# A nanobody against a cyanobacterial DEP domain-containing protein

The surface this nanobody covers is made of helices and adjoining loops, with hydrophobic side chains lying among charged and polar ones. It belongs to the target, a DEP domain-containing protein from Cyanobacteriota. Every structure and outcome here is a computational prediction, and none comes from an experiment.

Target sequence: MNIETAKQKVFALLLMRFKLSTIDSFEITKDWLKNHPDNDWNTLESCLKNNLMRLENNKLVEIYDQRIITLVNDLRGKEGLEIKDRKYRLTTYHKCFVGSEAIEWMEKRYILSKSEAIRLGQELIDLKIIHHVTDDHEFKNGFFFYRFYLDE

Starting nanobody: AVQLQASGGGFVQPGGSLRLSCAASGFTFDLNVIGWFRQAPGKEREFVSYIQVIYGTTYYADSVKGRFTISRDNSKNTVYLQMNSLRAEDTATYYCAKLRPGGPGTVPEEYDYWGQGTQVTVSS

The predicted pose of the binder on its target:
Amino acid sequence: MNIETAKQKVFALLLMRFKLSTIDSFEITKDWLKNHPDNDWNTLESCLKNNLMRLENNKLVEIYDQRIITLVNDLRGKEGLEIKDRKYRLTTYHKCFVGSEAIEWMEKRYILSKSEAIRLGQELIDLKIIHHVTDDHEFKNGFFFYRFYLDE
Amino acid sequence: AVQLQASGGGFVQPGGSLRLSCAASGFTFDLNVIGWFRQAPGKEREFVSYIQVIYGTTYYADSVKGRFTISRDNSKNTVYLQMNSLRAEDTATYYCAKLRPGGPGTVPEEYDYWGQGTQVTVSS
């Protein structure tokens, strides 16, 4: 895609999230891209947008292993889950997704069995990336609302 | 950039074995499906096998089931195709490819990146 647009968004995210100057952002992103030659500016933008990076000793460090990072970026991408406000029993739950829809999405996206998709979704709960909106349930196939912590 | 490199082809007698390798880079190997296809001269590419890398789930075309084994080594970002009990009809150029998200994985049109092929020739 347009590398200049992704680059601008990365610098905006680094300023917003980490208060980094333009000069520091150039050095830190140059270092990260050098050490991650299979990744590009679009990948870095997604990781920052989705809170998958932290700043440690003036270096960008991935919070999770690459499998989980890619999973979260896929779920929140343009072809990902439907994340929206939903009403249930007089309560509006903001920015949530439905468990059965996420499971079906994972089954199709990754050619998983239902039990494998449930297992993958439960990994996200165990890692504190998502939770049931009232914290009453593990990751389940059904009409259960889940939310990414970054949307809280 | 996404790159796939198939290797390990060669000449073998009927009943023999070969192991093909597909080295991958430029994408998150663990969440992908990698497939093997083959193409004989004058024919369309035909599905051979795939592996869903995250849990190692495999699927095989009926023509190769029981003779071919697909596997992965995630530390090397590599998929292997062990081909045993080879027959003349297995003669083809073999390709590895990365599945486009959302496909069932058994037709070539569902794959968005292809490696260069490696020739397998089974002849007396």

Residues are numbered sequentially along each chain, not by an antibody convention. Edits are always to the binder, in its loops CDR1, CDR2 and CDR3. Each variant is built from, and compared with, the working design, meaning the best so far. At first this is the starting nanobody, which cannot be placed reliably on the target.

## Positions 30, 54 and 55 in CDR1 and CDR2

The D30F variant ranks lower than the starting nanobody. A small acidic side chain in CDR1 becomes a large aromatic one, but neither design has a dependable placement, so contacts cannot explain the difference.

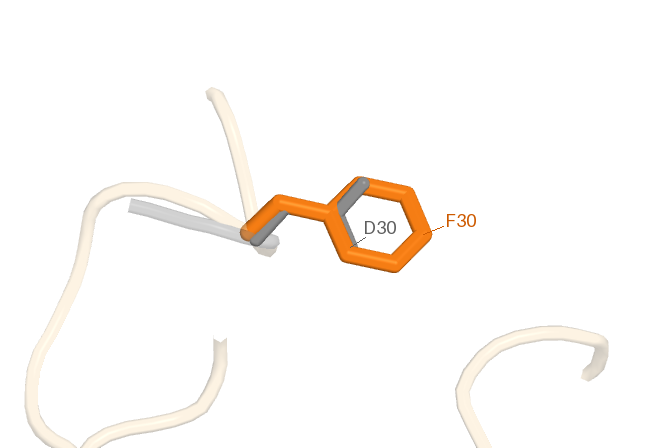
D30F, with the old binder laid onto the new pose and no target residue near enough to draw; close-ups show the old side chain in gray, the new in orange and target residues in blue. Throughout, dashed lines are the polar contacts of just the one model drawn; the description keeps to bonds found in a majority of the models.

I54L, in CDR2, ranks far higher and becomes the working design. The complex now has a well-defined arrangement, with binder Leu54 resting against target Arg67 and Leu120. Leucine is the same size as isoleucine but branches farther from the backbone, which may let it fit this patch more closely.

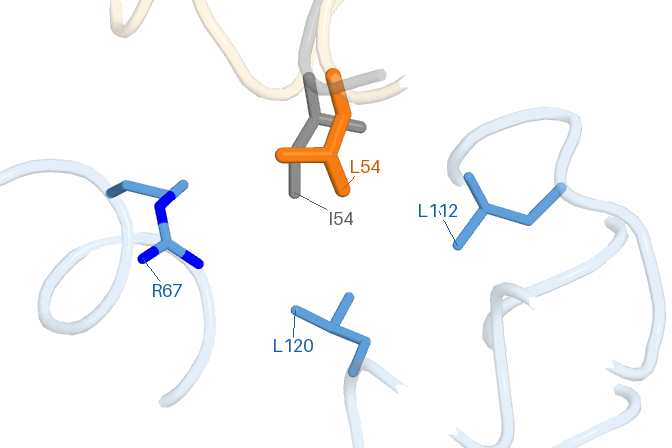
I54L beside target Arg67, Leu112 and Leu120.

Y55R is predicted to weaken binding greatly. Binder Tyr55 lies against target Leu112, Glu116 and Arg119, and with arginine there the nanobody's position becomes uncertain. A flexible, positive side chain probably replaces the flat ring poorly, especially beside target Arg119.

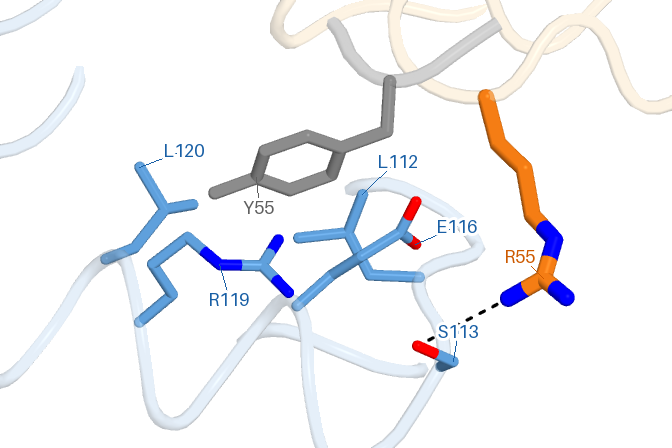
Y55R with target Leu112, Ser113, Glu116, Arg119 and Leu120.

With D30L, the variant is far inferior by the score. Binder Asp30 sits against target Arg67, whereas the leucine variant has no reliable placement. The side chains are broadly similar in shape, so the negative charge near that arginine may be what matters.

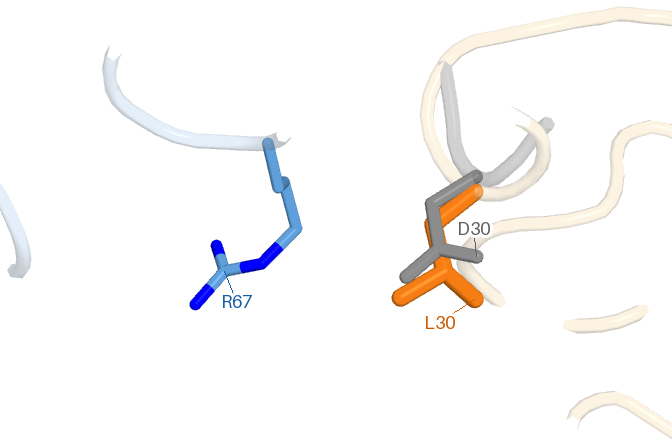
D30L next to target Arg67.

Y55Q ranks far lower. Binder Tyr55's contacts with target Leu112, Glu116 and Arg119 again give way to an unresolved complex. Glutamine is neutral, so charge repulsion cannot explain both replacements, and loss of the aromatic ring is the likelier shared cause.

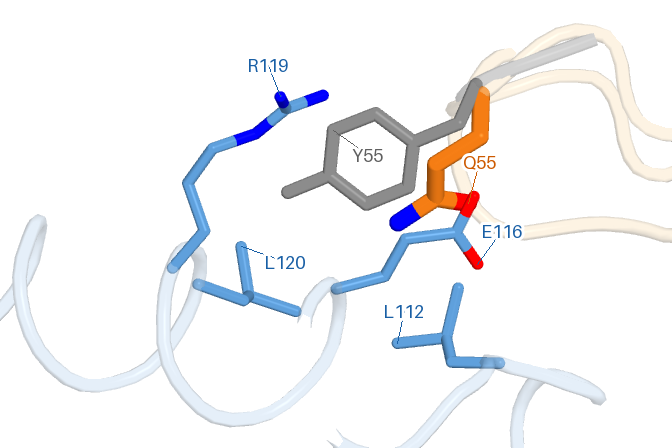
Y55Q, laid onto the earlier design's pose, with target Leu112, Glu116, Arg119 and Leu120.

## CDR1 and CDR3 around target Arg109 and Tyr110

The edit L31Y is inferior by the score. Binder Leu31 nestles among target Arg67, Thr70, Leu71 and Tyr110. Tyrosine keeps these neighbours and adds a hydrogen bond to the Arg67 backbone. However, binder Thr28 leaves target Gln66, and binder Gln52 and Tyr55 leave target Leu112 as Leu54 reaches it. The larger ring may shift the loops enough to outweigh its new bond.

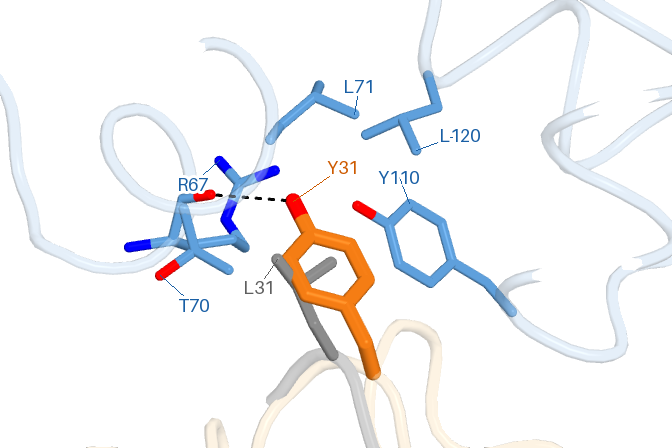
L31Y among target Arg67, Thr70, Leu71, Tyr110 and Leu120.

Together, L31I and G102N are predicted to strengthen binding, and both are carried forward. Binder Ile31 keeps target Thr70, Leu71 and Tyr110 but releases Arg67. Binder Asn102, like the glycine before it, only grazes target Lys108 and Arg109, and now also Glu79. In CDR2, Leu54 takes over target Leu112 from Tyr55, which gains hydrogen bonds to target Glu123 and the Leu120 backbone. This variant alone cannot divide the credit between the edits.

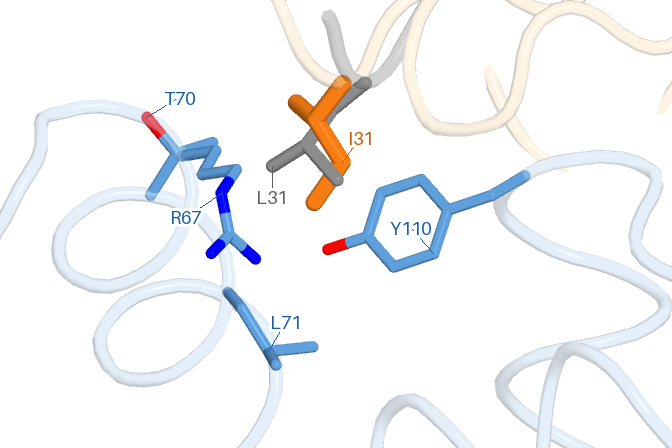
L31I with target Arg67, Thr70, Leu71 and Tyr110.

Combining N102D and P104L gives a variant that ranks far lower. Both binder positions remain marginal, with 102 near target Lys108 and Arg109 and 104 near Ile111. The clearer change is in CDR2, where Tyr55 loses its hydrogen bonds and replaces Leu54 on target Leu112. That shift may contribute, but neither edit can be singled out.

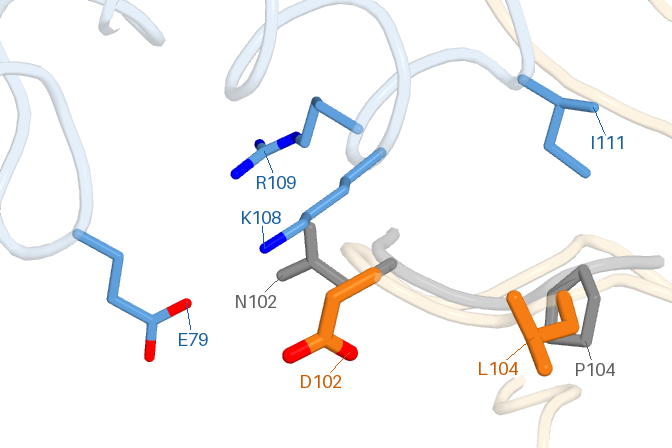
N102D and P104L near target Glu79, Lys108, Arg109 and Ile111.

I31L, with binder Asn102 retained, ranks lower, which isolates a benefit of isoleucine. Binder Leu31 regains target Arg67, but Gln52 and Tyr55 lose their hydrogen bonds to the target backbone at Tyr110 and Leu120, respectively. Binder Leu54 also yields target Leu112 to Tyr55. The shape of residue 31 appears to influence how CDR2 sits.

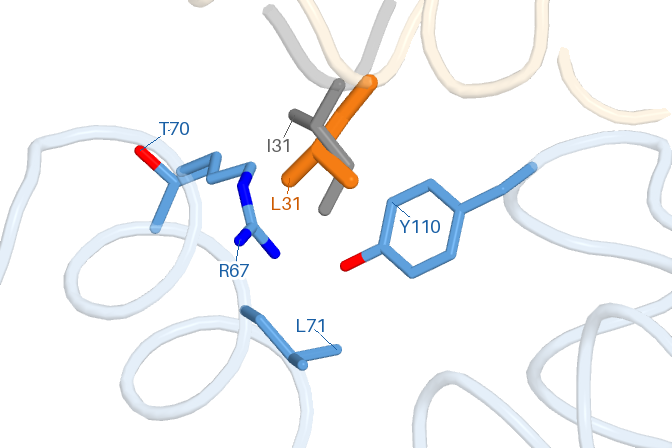
I31L beside target Arg67, Thr70, Leu71 and Tyr110.

For N32D, the prediction is much weaker binding. Binder Asn32 has no consistent partner on the target. Aspartate forms a salt bridge with target Arg109 but also approaches the like charge of target Asp74. Binder Thr28 loses its hold on target Thr70, and Leu54 leaves target Leu112. Repulsion and these losses plausibly outweigh the gains, which include a backbone hydrogen bond between binder Gly26 and target Asp38.

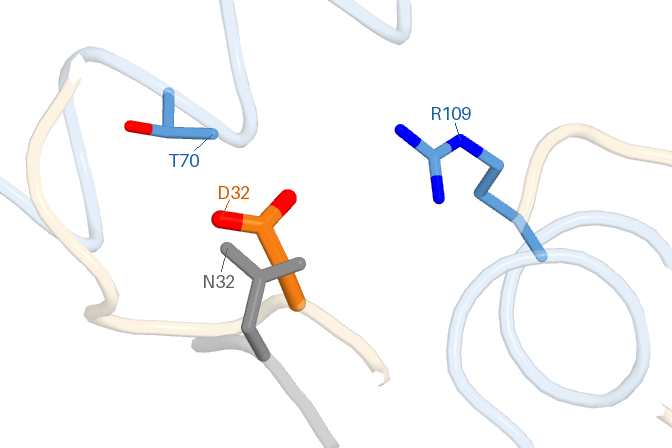
N32D with target Thr70 and Arg109.

## Beside target Ile111 and Leu112

V33T is predicted to weaken binding. Both valine and threonine rest on target Ile111, but threonine swaps a methyl group for a hydroxyl, probably a poorer match for this hydrophobic neighbour. Binder Tyr55 also returns to target Leu112 and loses its hydrogen bonds to Leu120 and Glu123.

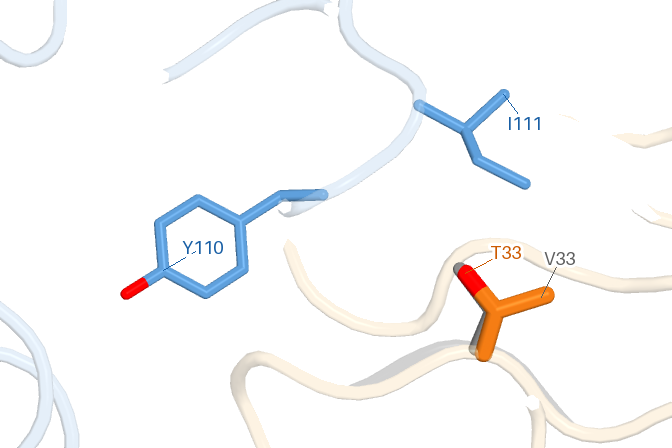
V33T next to target Tyr110 and Ile111.

By the score, Q52T is far inferior. Binder Gln52 hydrogen-bonds to the backbone of target Tyr110 while lying against Leu112, and the threonine variant cannot be positioned with confidence. Threonine is polar too, but is probably too short to span the same gap.

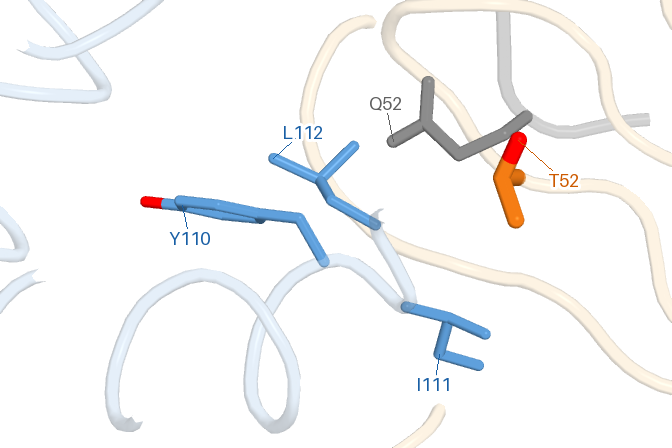
Q52T with target Tyr110, Ile111 and Leu112.

## The centre and rim of the interface

The pair I31L and Y55R ranks far lower. In the working design, binder Ile31 contacts target Thr70, Leu71 and Tyr110, while Tyr55 combines packing on target Glu116 and Arg119 with hydrogen bonding. The variant has no trustworthy arrangement to compare. Each edit has ranked lower separately, so the result fits, though their shares are unknown.

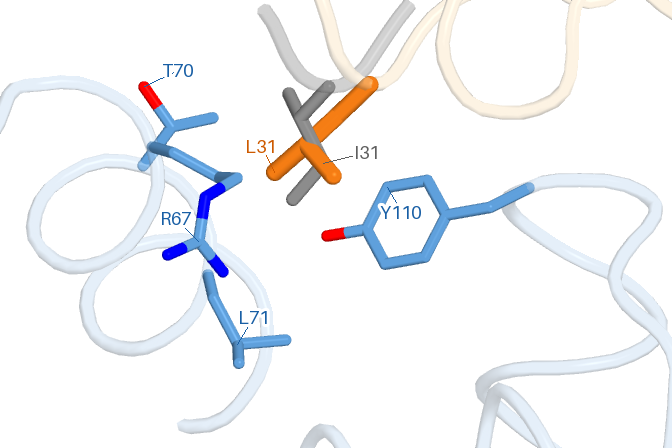
I31L among target Arg67, Thr70, Leu71 and Tyr110.

T28L with N102W is predicted to weaken binding sharply. Binder Thr28 touches target Gln66 and Thr70 and hydrogen-bonds to the latter, while Asn102 skims target Glu79, Lys108 and Arg109. After the edits, the placement is uncertain. Leucine lacks threonine's hydroxyl and tryptophan adds considerable bulk, so either or both could be responsible.

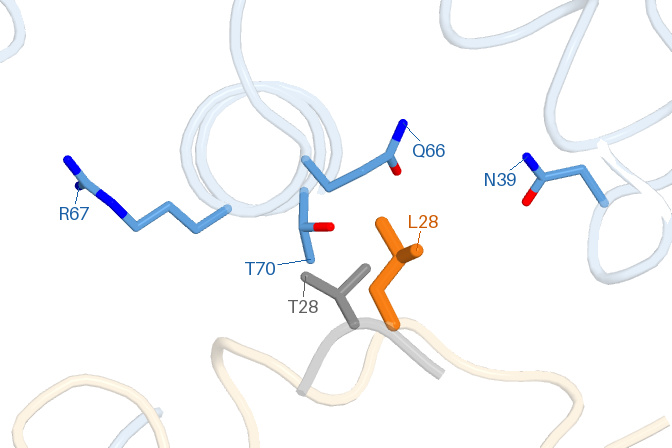
T28L near target Asn39, Gln66, Arg67 and Thr70.

P104R is superior by the score and joins the working design. Arginine, like proline, only brushes target Ile111, so its own contacts do not explain the gain. Nearby, binder Asn102 now settles against target Arg109 and forms a backbone-to-backbone hydrogen bond with it. Removing proline may free CDR3 to do this. The earlier Leu104 variant shows no such bond, though it also carries Asp102, so the side chains may matter as well.

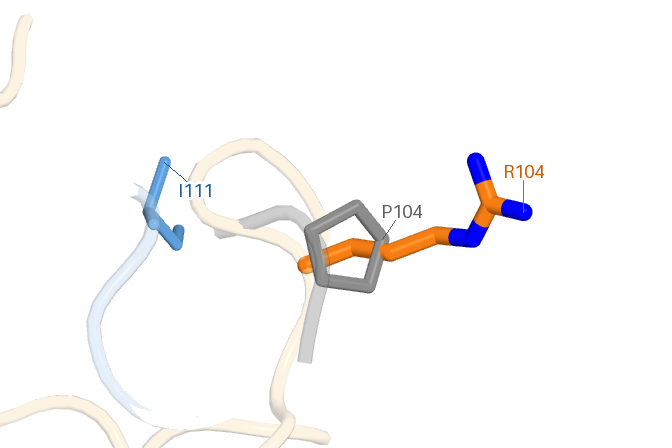
P104R beside target Ile111.

The L54V variant ranks far lower. Binder Leu54 contacts target Leu112 and Leu120, whereas the shorter valine makes only glancing contact with Arg67. CDR1 shifts too, with binder Asp30 replacing Thr28 on target Gln66 and Thr70. Valine and the original isoleucine both branch next to the backbone, which suggests that this site favors bulk farther out.

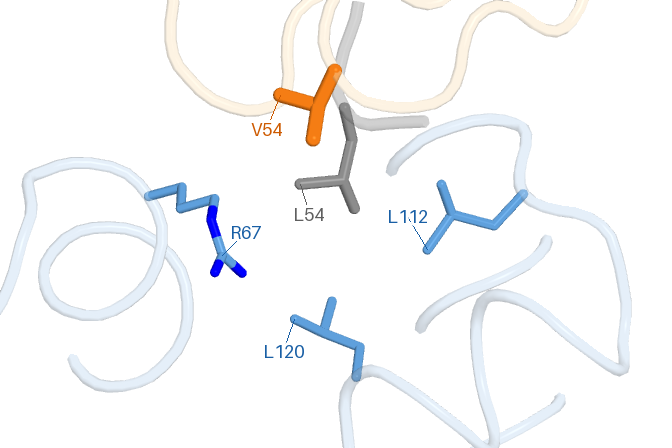
L54V with target Arg67, Leu112 and Leu120.

I31L, now alongside binder Arg104, is far inferior by the score. Leucine again adds target Arg67 to the contacts with Thr70, Leu71 and Tyr110. Binder Tyr55 displaces Leu54 from target Leu112 and loses its hydrogen bonds to Leu120 and Glu123. The recurrence supports the inference that residue 31 helps position CDR2.

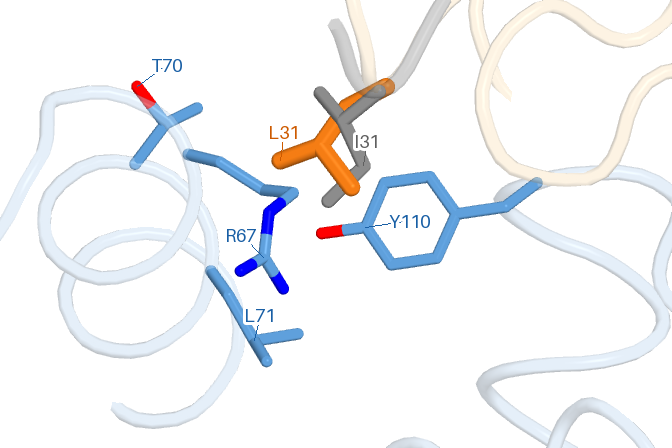
I31L next to target Arg67, Thr70, Leu71 and Tyr110.

## The whole interface

The best design overall carries L31I, I54L, G102N and P104R. It ranks far higher than the starting nanobody, and its interface is predicted with confidence.

Final nanobody: AVQLQASGGGFVQPGGSLRLSCAASGFTFDINVIGWFRQAPGKEREFVSYIQVLYGTTYYADSVKGRFTISRDNSKNTVYLQMNSLRAEDTATYYCAKLRPNGRGTVPEEYDYWGQGTQVTVSS

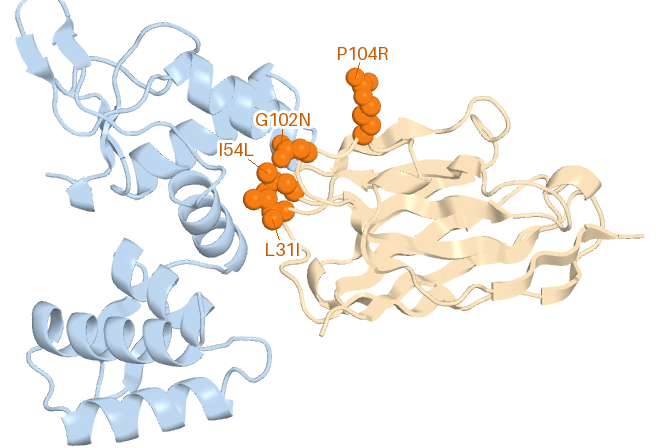
The final complex, with the target in pale blue, the binder in pale orange and the side chains that differ from the start as orange spheres.

In CDR2, the predictions favor side chains with reach and a particular shape. These are glutamine at binder position 52 for the target Tyr110 backbone, leucine at 54 for target Leu112 and Leu120, and tyrosine at 55. That tyrosine lies along target Glu116 and Arg119 and hydrogen-bonds to Glu123 and the Leu120 backbone.

In CDR1, they favor aspartate at 30 beside target Arg67, isoleucine at 31 against target Thr70, Leu71 and Tyr110, and nonpolar valine at 33 on target Ile111. In CDR3, they favor Arg104, in whose presence Asn102 engages the backbone of target Arg109.

Other modelled contacts are not tested individually. Binder Thr28 and Thr57 hydrogen-bond to target Thr70 and Glu116, respectively. Binder Tyr50 and Leu99 cover target Ile111, and Pro101 rests on target Arg109.

The predictions disfavor hydrophobic replacements at binder position 30, leucine or tyrosine at 31, a negative charge at 32, a hydroxyl at 33, shortening at 52, branching near the backbone at 54 and loss of the ring at 55. They favor a fit that keeps CDR1 and CDR2 seated together over an added hydrogen bond or salt bridge that comes with losses elsewhere.